A surface that mixes acidic and basic side chains with exposed loop backbone and scattered hydrocarbon poses a difficult chemical problem. A binder must replace the water around its polar groups, accommodate both signs of charge and still fit closely. The target here, a bacterial DJ-1/PfpI domain-containing protein, presents such a site to a helical minibinder of 68 residues. All structures and effects described come from computation, and none from experiment.

Target sequence: MSSVFNPQAATNIYCLLFEQYETLDLMGPVEFLFRLPQTRLHYASHGGGMVASRQGFVVQTQRLDRLPENSILLVPGGQGTRPLVQDMVFLRDLGVWLDQAACCLSVCTGAALLAASGRLDGLPATSNKQAFDWVRSVGRLVDWQPAARWVAAGRLYTSSGVSAGMDMTLGFIADYYGRAQAEVIAAHCEYIWHDNPADDPFAVSILAS

Starting binder sequence: SSSSSIERLLSRIRELKRRIKALKRILRKLESSGDDDSEEIAYVKQRLEELEARLEERKAKAAAADDD

Folding the sequences together gives this model.
Amino acid sequence: MSSVFNPQAATNIYCLLFEQYETLDLMGPVEFLFRLPQTRLHYASHGGGMVASRQGFVVQTQRLDRLPENSILLVPGGQGTRPLVQDMVFLRDLGVWLDQAACCLSVCTGAALLAASGRLDGLPATSNKQAFDWVRSVGRLVDWQPAARWVAAGRLYTSSGVSAGMDMTLGFIADYYGRAQAEVIAAHCEYIWHDNPADDPFAVSILAS
Amino acid sequence: SSSSSIERLLSRIRELKRRIKALKRILRKLESSGDDDSEEIAYVKQRLEELEARLEERKAKAAAADDD
Repeated sequence: MSSVFNPQAATNIYCLLFEQYETLDLMGPVEFLFRLPQTRLHYASHGGGMVASRQGFVVQTQRLDRLPENSILLVPGGQGTRPLVQDMVFLRDLGVWLDQAACCLSVCTGAALLAASGRLDGLPATSNKQAFDWVRSVGRLVDWQPAARWVAAGRLYTSSGVSAGMDMTLGFIADYYGRAQAEVIAAHCEYIWHDNPADDPFAVSILAS
Repeated sequence: SSSSSIERLLSRIRELKRRIKALKRILRKLESSGDDDSEEIAYVKQRLEELEARLEERKAKAAAADDD
């Protein structure tokens, strides 16, 4: 790994919330990341304050200003990504946060935000299959991987939709903390992990329709 | 902290170099295809200029940090 993320050091995970984010894109990964050693979760947004998910969960957030060293940025997808890919101020700030982060985990159409910031140009990435054509149109120079469940492009991780973000998060944990750690967390959560990043079982049926 | 900051900067330089290489490959394919891809070529060139400017900025920061 050429990443500067250090799993042996204190770790801050910044969950980037925005209006109409997909609840499980964020809360699924959070369930696993919470269980990592020396790890602290932060719920943040561009402007701070109360943010409502697509499913109506309201979370108090701090304004995201600067990521400390050894931070992970968690970027969910959801309907709220549609206006945000055209929000030049948000995308500029997101680009700065992506540059500051030691690692980024993006779920679903969160990849469209990364792409719109320019940070995926020339890298392999994936997204949820139902919105794949739209996401591809946002990231014209991204090496999109339609069959993948998740893709690790160095420190930038992208995944397919909703529950696929949970599989990717365990993949991230396996990559940096070891496979045994990922399996212990999955077992504790009684979660059946689909651990093949190259194979999204839903890609054929959704993309063919 | 200072050592971690320099390692992070060097990691970003490697990342930018990887992305620039990929976009140059795309540009070469578009320019050699013989199709009328002038809009795509201009788009790739613009993105390359942006990445190359960021690379030079990071290299300058790395050189300044190394002077101390």

Mutations always refer to the binder. Each mutant is built from and compared with the working design, the best sequence found up to that point.

## Mutant 1: R12Q/E15D

If R12Q/E15D is introduced, binding is likely to be far poorer. In helix 1 of the binder, R12 hydrogen-bonds to the backbone of target D99 and A101 and lies against target R155, with which binder E15 forms a salt bridge. Both replacements are shorter and may fall short of these partners, although the mutant cannot be placed reliably enough to tell.

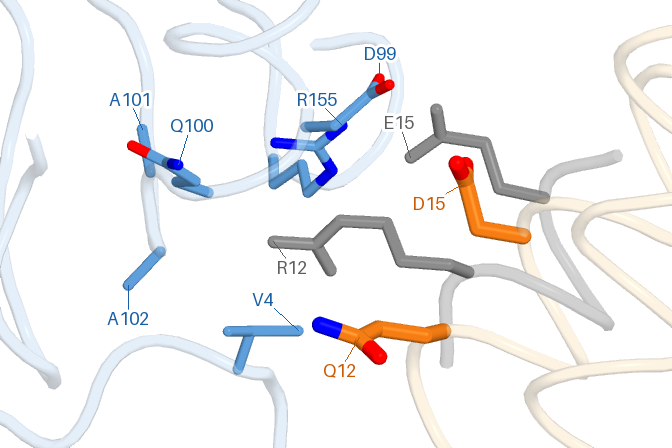
R12Q/E15D near target D99, A101 and R155, with old side chains in gray, new ones in orange and target residues in blue. Dashes in these pictures mark polar contacts in a single prediction; some don't hold up in repeat predictions, and the text doesn't count them.

## Mutant 2: S11M/Y43Q

Next to the working design, S11M/Y43Q is predicted to bind much worse. Binder S11 only grazes the target's N-terminus, whereas Y43, in helix 2, rests on target R140 and L141. No dependable binding mode emerges. Glutamine lacks the ring's broad packing face, and methionine could crowd the N-terminus, so either may be responsible.

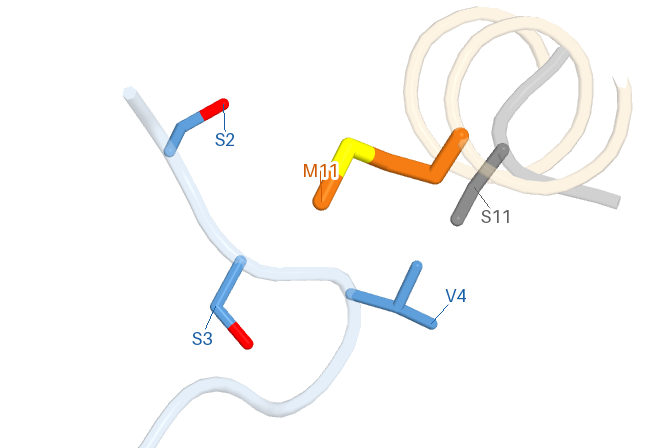
S11M beside target S2, S3 and V4.

## Mutant 3: S4P/R12K

S4P/R12K sends predicted binding sharply down. Binder K12 keeps the hydrogen bond to the target's D99 backbone and packs on that residue, but loses the bond to A101 and the packing on R155 while remaining near its positive charge. Retaining a cation is apparently not enough, although proline, which gives up a faint contact with target E69, could also disturb the start of helix 1.

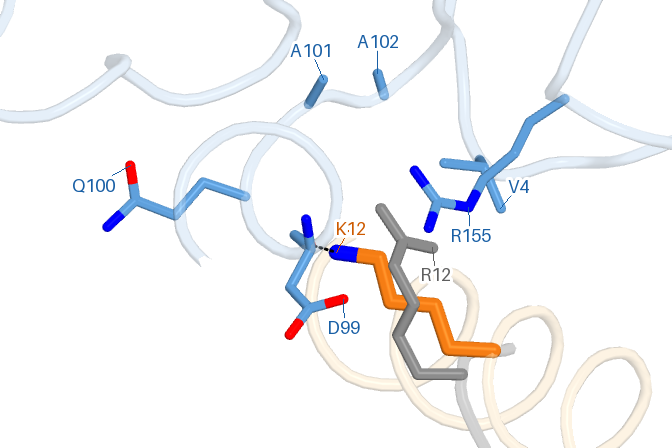
R12K with target D99, A101 and R155.

## Mutant 4: R8H/S11V

In the R8H/S11V mutant, modelled recognition of the target is poorer. Both new side chains pack on target V4, but binder H8 lacks the hydrogen bond that arginine makes to the target's Q100 backbone. The added hydrophobic contact may not repay that loss.

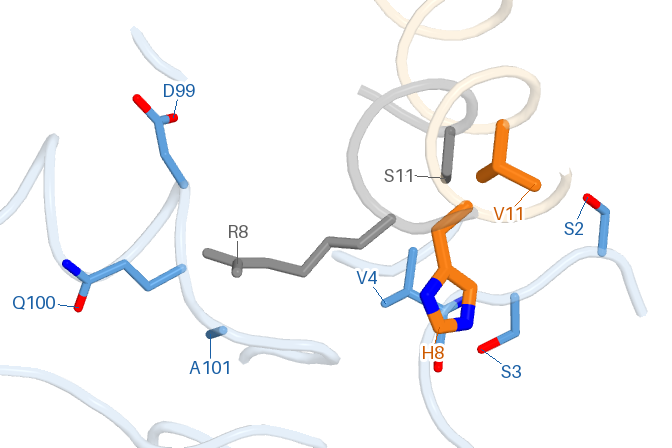
R8H/S11V near target V4 and Q100.

## Mutant 5: I26V/V44E

The computed effect of I26V/V44E is strongly detrimental. Binder V44 packs against target L141, which I26 just reaches from helix 1. The mutant's placement is uncertain, but a carboxylate pressed against leucine would shed water without gaining a polar partner. This seems a likelier cause than the small truncation at position 26.

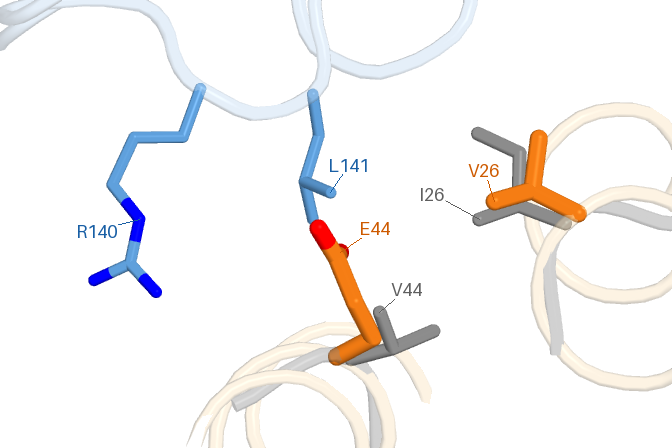
I26V/V44E, laid onto the earlier design's pose, near target R140 and L141.

## Mutant 6: S5R/R8H

With S5R/R8H, binding is likely to be better. Binder H8 now hydrogen-bonds to the backbone of target D99 and packs on Q100, replacing arginine's contacts with V4 and the Q100 backbone. R5 has no lasting partner, where serine brushed target E69. Since R8H also occurs in the poorer mutant 4, its value seems to depend on context, and the gain belongs to the pair. This mutant becomes the working design.

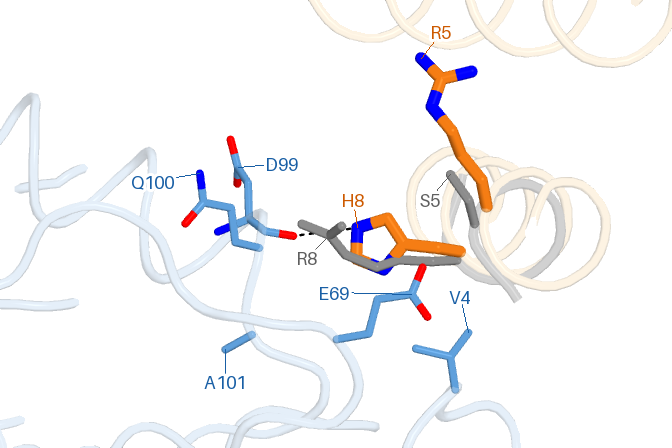
S5R/R8H with target V4, E69, D99 and Q100.

## Mutant 7: R14Q/R47Q

Compared with the new working design, R14Q/R47Q is expected to bind far worse. Binder R14 has only a marginal contact with target S2 to lose. At position 47 in helix 2, glutamine preserves packing on target L141 but cannot replace the salt bridge to D121. Binder H8 also releases target D99 and Q100, and binder L23 leaves D121, suggesting that the salt bridge steadies the wider interface.

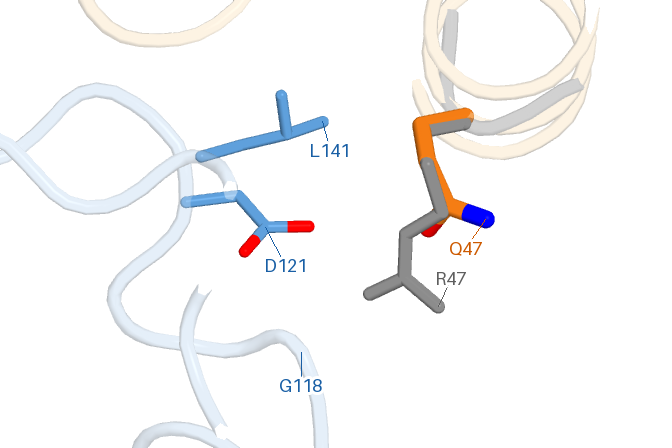
R47Q beside target G118, D121 and L141.

## Mutant 8: R14V/L23I

R14V/L23I leaves predicted binding essentially flat. Binder I23 keeps leucine's packing on target D121 and L141 and adds G122, as suits a hydrocarbon of equal size. V14 makes no persistent contact, and its tolerance points to R47Q as the main liability in mutant 7. Neither mutation is kept.

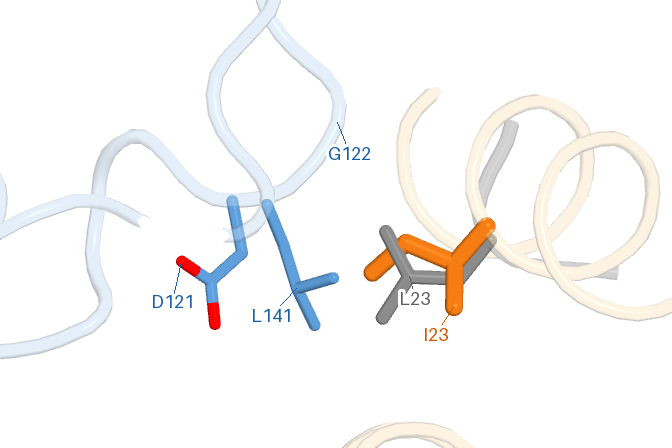
L23I with target D121, G122 and L141.

## Mutant 9: S11H/R12D

For S11H/R12D, predicted recognition is much poorer, and no reliable complex is obtained. Aspartate might seem a natural partner for target R155, but it is short and would bring negative charge toward the D99 and A101 backbone that binder R12 engages. Histidine also adds bulk beside target S2 and V4, so the cause remains unresolved.

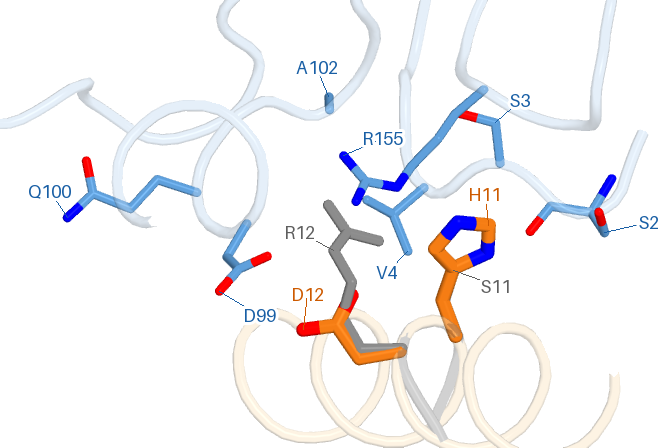
S11H/R12D, laid onto the earlier design's pose, near target S2, V4, D99 and R155.

## Mutant 10: R12L/R58W

The modelled effect of R12L/R58W is favorable. Binder L12 gives up arginine's backbone hydrogen bonds but still packs on target R155, now without like-charge repulsion. In helix 2, W58 exchanges a salt bridge with target D99 for packing against it. The backbone of binder S1 gains a hydrogen bond to target E69, while binder H8 loses its packing on Q100. Nonpolar contact with charged side chains may serve well here, though the two contributions cannot be separated. Both mutations enter the working design.

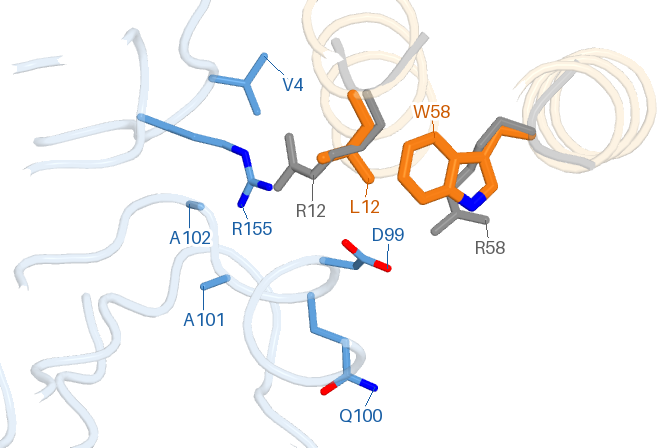
R12L/R58W with target D99, A101 and R155.

## Mutant 11: E15G/L23F

If E15G/L23F is made, binding is expected to be much weaker. Glycine removes the binder's salt bridge to target R155 and tends to destabilize helices. Phenylalanine may be too large for the space beside target D121 and L141 that accepts leucine or isoleucine. The mutant's position is too doubtful to distinguish these explanations.

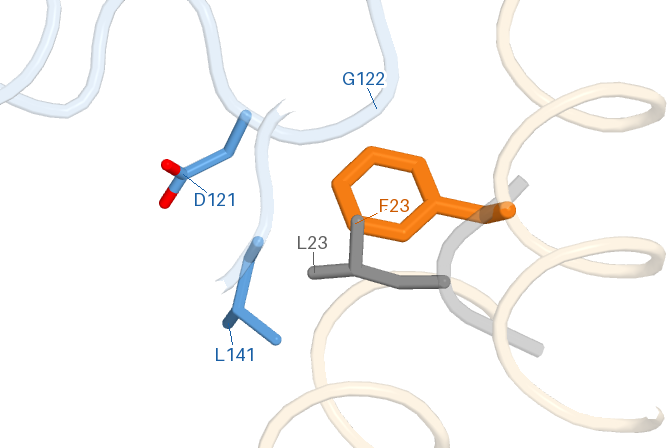
L23F near target D121, G122 and L141.

## Mutant 12: Q46M/K59Q

Relative to the working design, Q46M/K59Q is predicted to bind about equally well. Neither helix 2 position engages the target consistently before or after mutation, which probably explains the indifference. The pair is not retained.

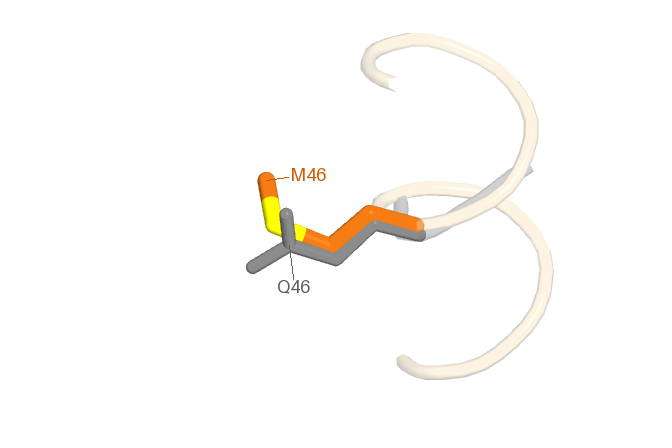
Q46M, with no target residue close enough to be drawn.

## Mutant 13: R18Y/R47F

R18Y/R47F brings a steep fall in computed binding. Binder F47 hardly reaches target D121, losing both the salt bridge and the packing on L141. The binder shifts: position 18 moves from target L123 to P124, and Y18 and binder R25 find polar contacts with target D143. Meanwhile binder S1, H8 and E15 lose their bonds to target E69, D99 and R155. As in mutant 7, removing R47 coincides with distant losses.

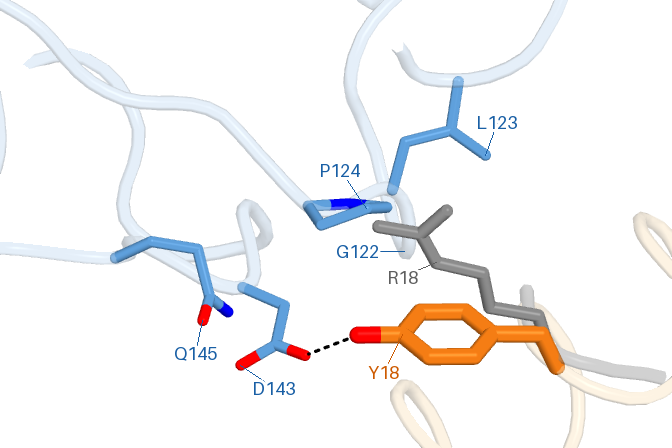
R18Y, with the old binder laid onto the new pose, near target L123, P124 and D143.

## Mutant 14: R14E/D35A

In the R14E/D35A mutant, predicted recognition is about unchanged. Binder R14, which in the current working design hydrogen-bonds to the backbone of target S2, loses that bond on charge reversal, and binder R18 leaves target L123. Loop position 35 has no regular partner in either form. The lost contacts appear dispensable, and the working design stands.

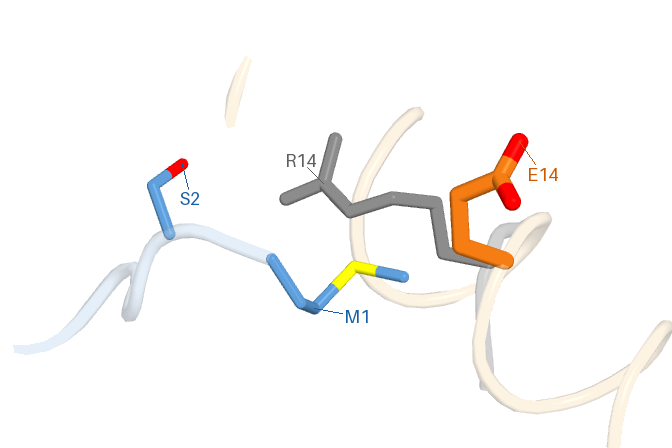
R14E beside target M1 and S2.

## Mutant 15: S11V/K17Q

The expected effect of S11V/K17Q is neutral. Binder V11 turns serine's glancing contact into packing on target S3 and V4, while position 17 remains unengaged. A chain terminus may be too mobile to reward the extra packing. Neither change is adopted.

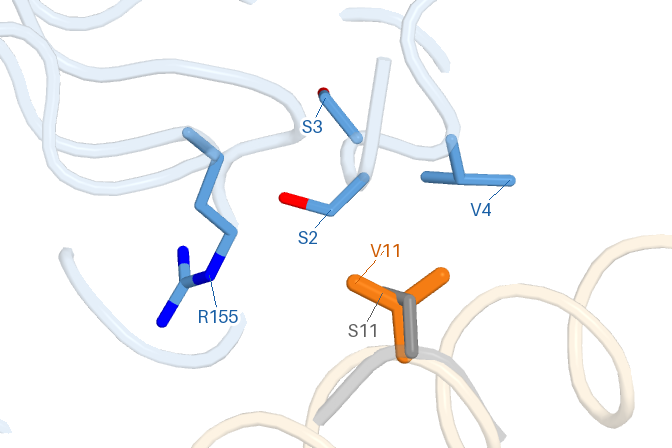
S11V with target S2, S3 and V4.

## Mutant 16: S11V/R14E

When S11V is paired with R14E, binding is likely to be comparable. Binder V11 packs on target V4, E14 forfeits the bond to the target's S2 backbone, and binder R54 gains a salt bridge to target D99. The result agrees with the two preceding mutants, and the working design is unchanged.

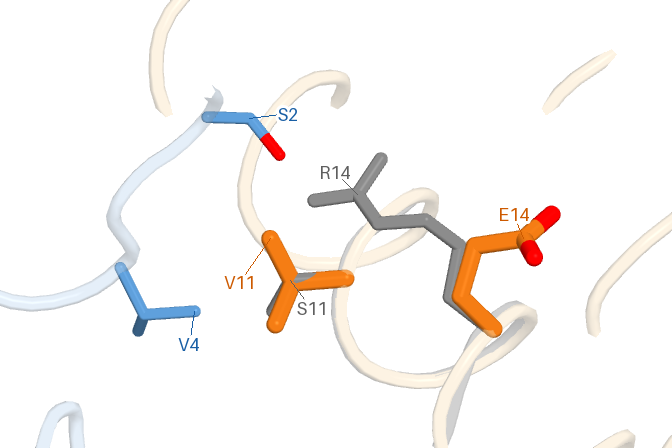
S11V/R14E near target S2 and V4.

## Mutant 17: S4A/D35A

Beside the working design, S4A/D35A is modelled to bind about as well. Alanine removes the hydrogen bond from binder S4 to target E69, position 35 stays out of contact, and binder L12 gains packing on target D99. A bond at the interface's edge plausibly offers little over hydration. The mutations are not carried forward.

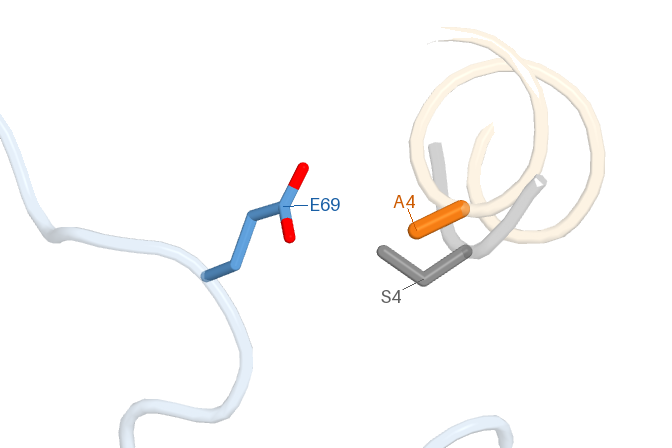
S4A beside target E69.

## Mutant 18: E7A/R19G

E7A/R19G holds predicted binding roughly level. Position 7 merely skims target V4 in both forms. Binder R19, however, hydrogen-bonds to the backbone of target G118 and D121 and packs on R119 and L123, nearly all of which glycine abandons. New packing by binder L12 on target D99, and by binder E15 on L123 and L156, may compensate, but the contacts do not fully explain this tolerance. The pair is not kept.

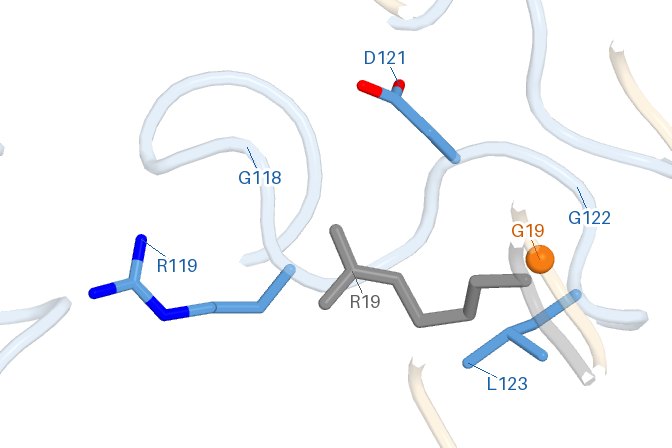
R19G with target G118, R119, D121 and L123.

## Requirements of the site

The best design overall is mutant 10, which carries S5R/R8H/R12L/R58W. It is predicted to bind better than the starting sequence, with a confidently modelled interface.

Final binder sequence: SSSSRIEHLLSLIRELKRRIKALKRILRKLESSGDDDSEEIAYVKQRLEELEARLEEWKAKAAAADDD

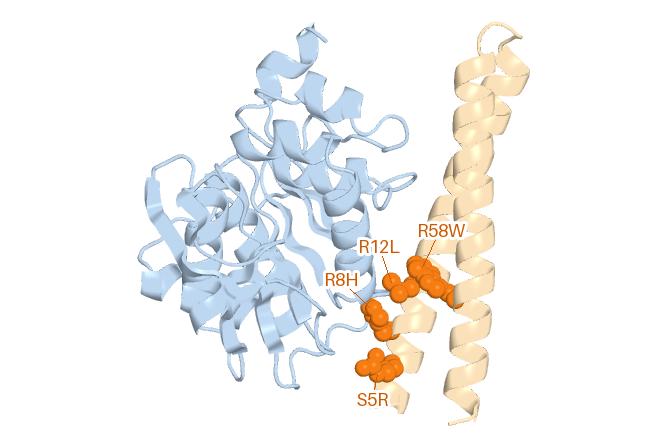
The final complex, with the target in pale blue, the binder in pale orange and side chains that differ from the start as orange spheres.

The predictions favor a binder that combines specific salt bridges with close nonpolar packing. Around target D121 and L141, they favor arginine at binder position 47, leucine or isoleucine at 23, valine at 44 and tyrosine at 43. At target R155, they favor glutamate at binder position 15 beside leucine at 12, which packs without repulsion. Target D99 is met by binder H8 at its backbone and by W58 through packing, with R5 retained as the companion of H8. Binder positions 4, 7, 14, 17, 35, 46 and 59, and even the well-connected 19, tolerate the neutral-outcome substitutions described, though proline at 4 and glutamine at 14 occur only in much poorer mutants.

The predictions disfavor removing R47, shortening E15, replacing the Y43 ring with glutamine, placing an acid against target L141, adding bulk at binder position 11 or 23, and putting glutamine, lysine or aspartate at 12. Because every mutation is tested in a pair, these preferences remain inferences, the best supported being the need for R47.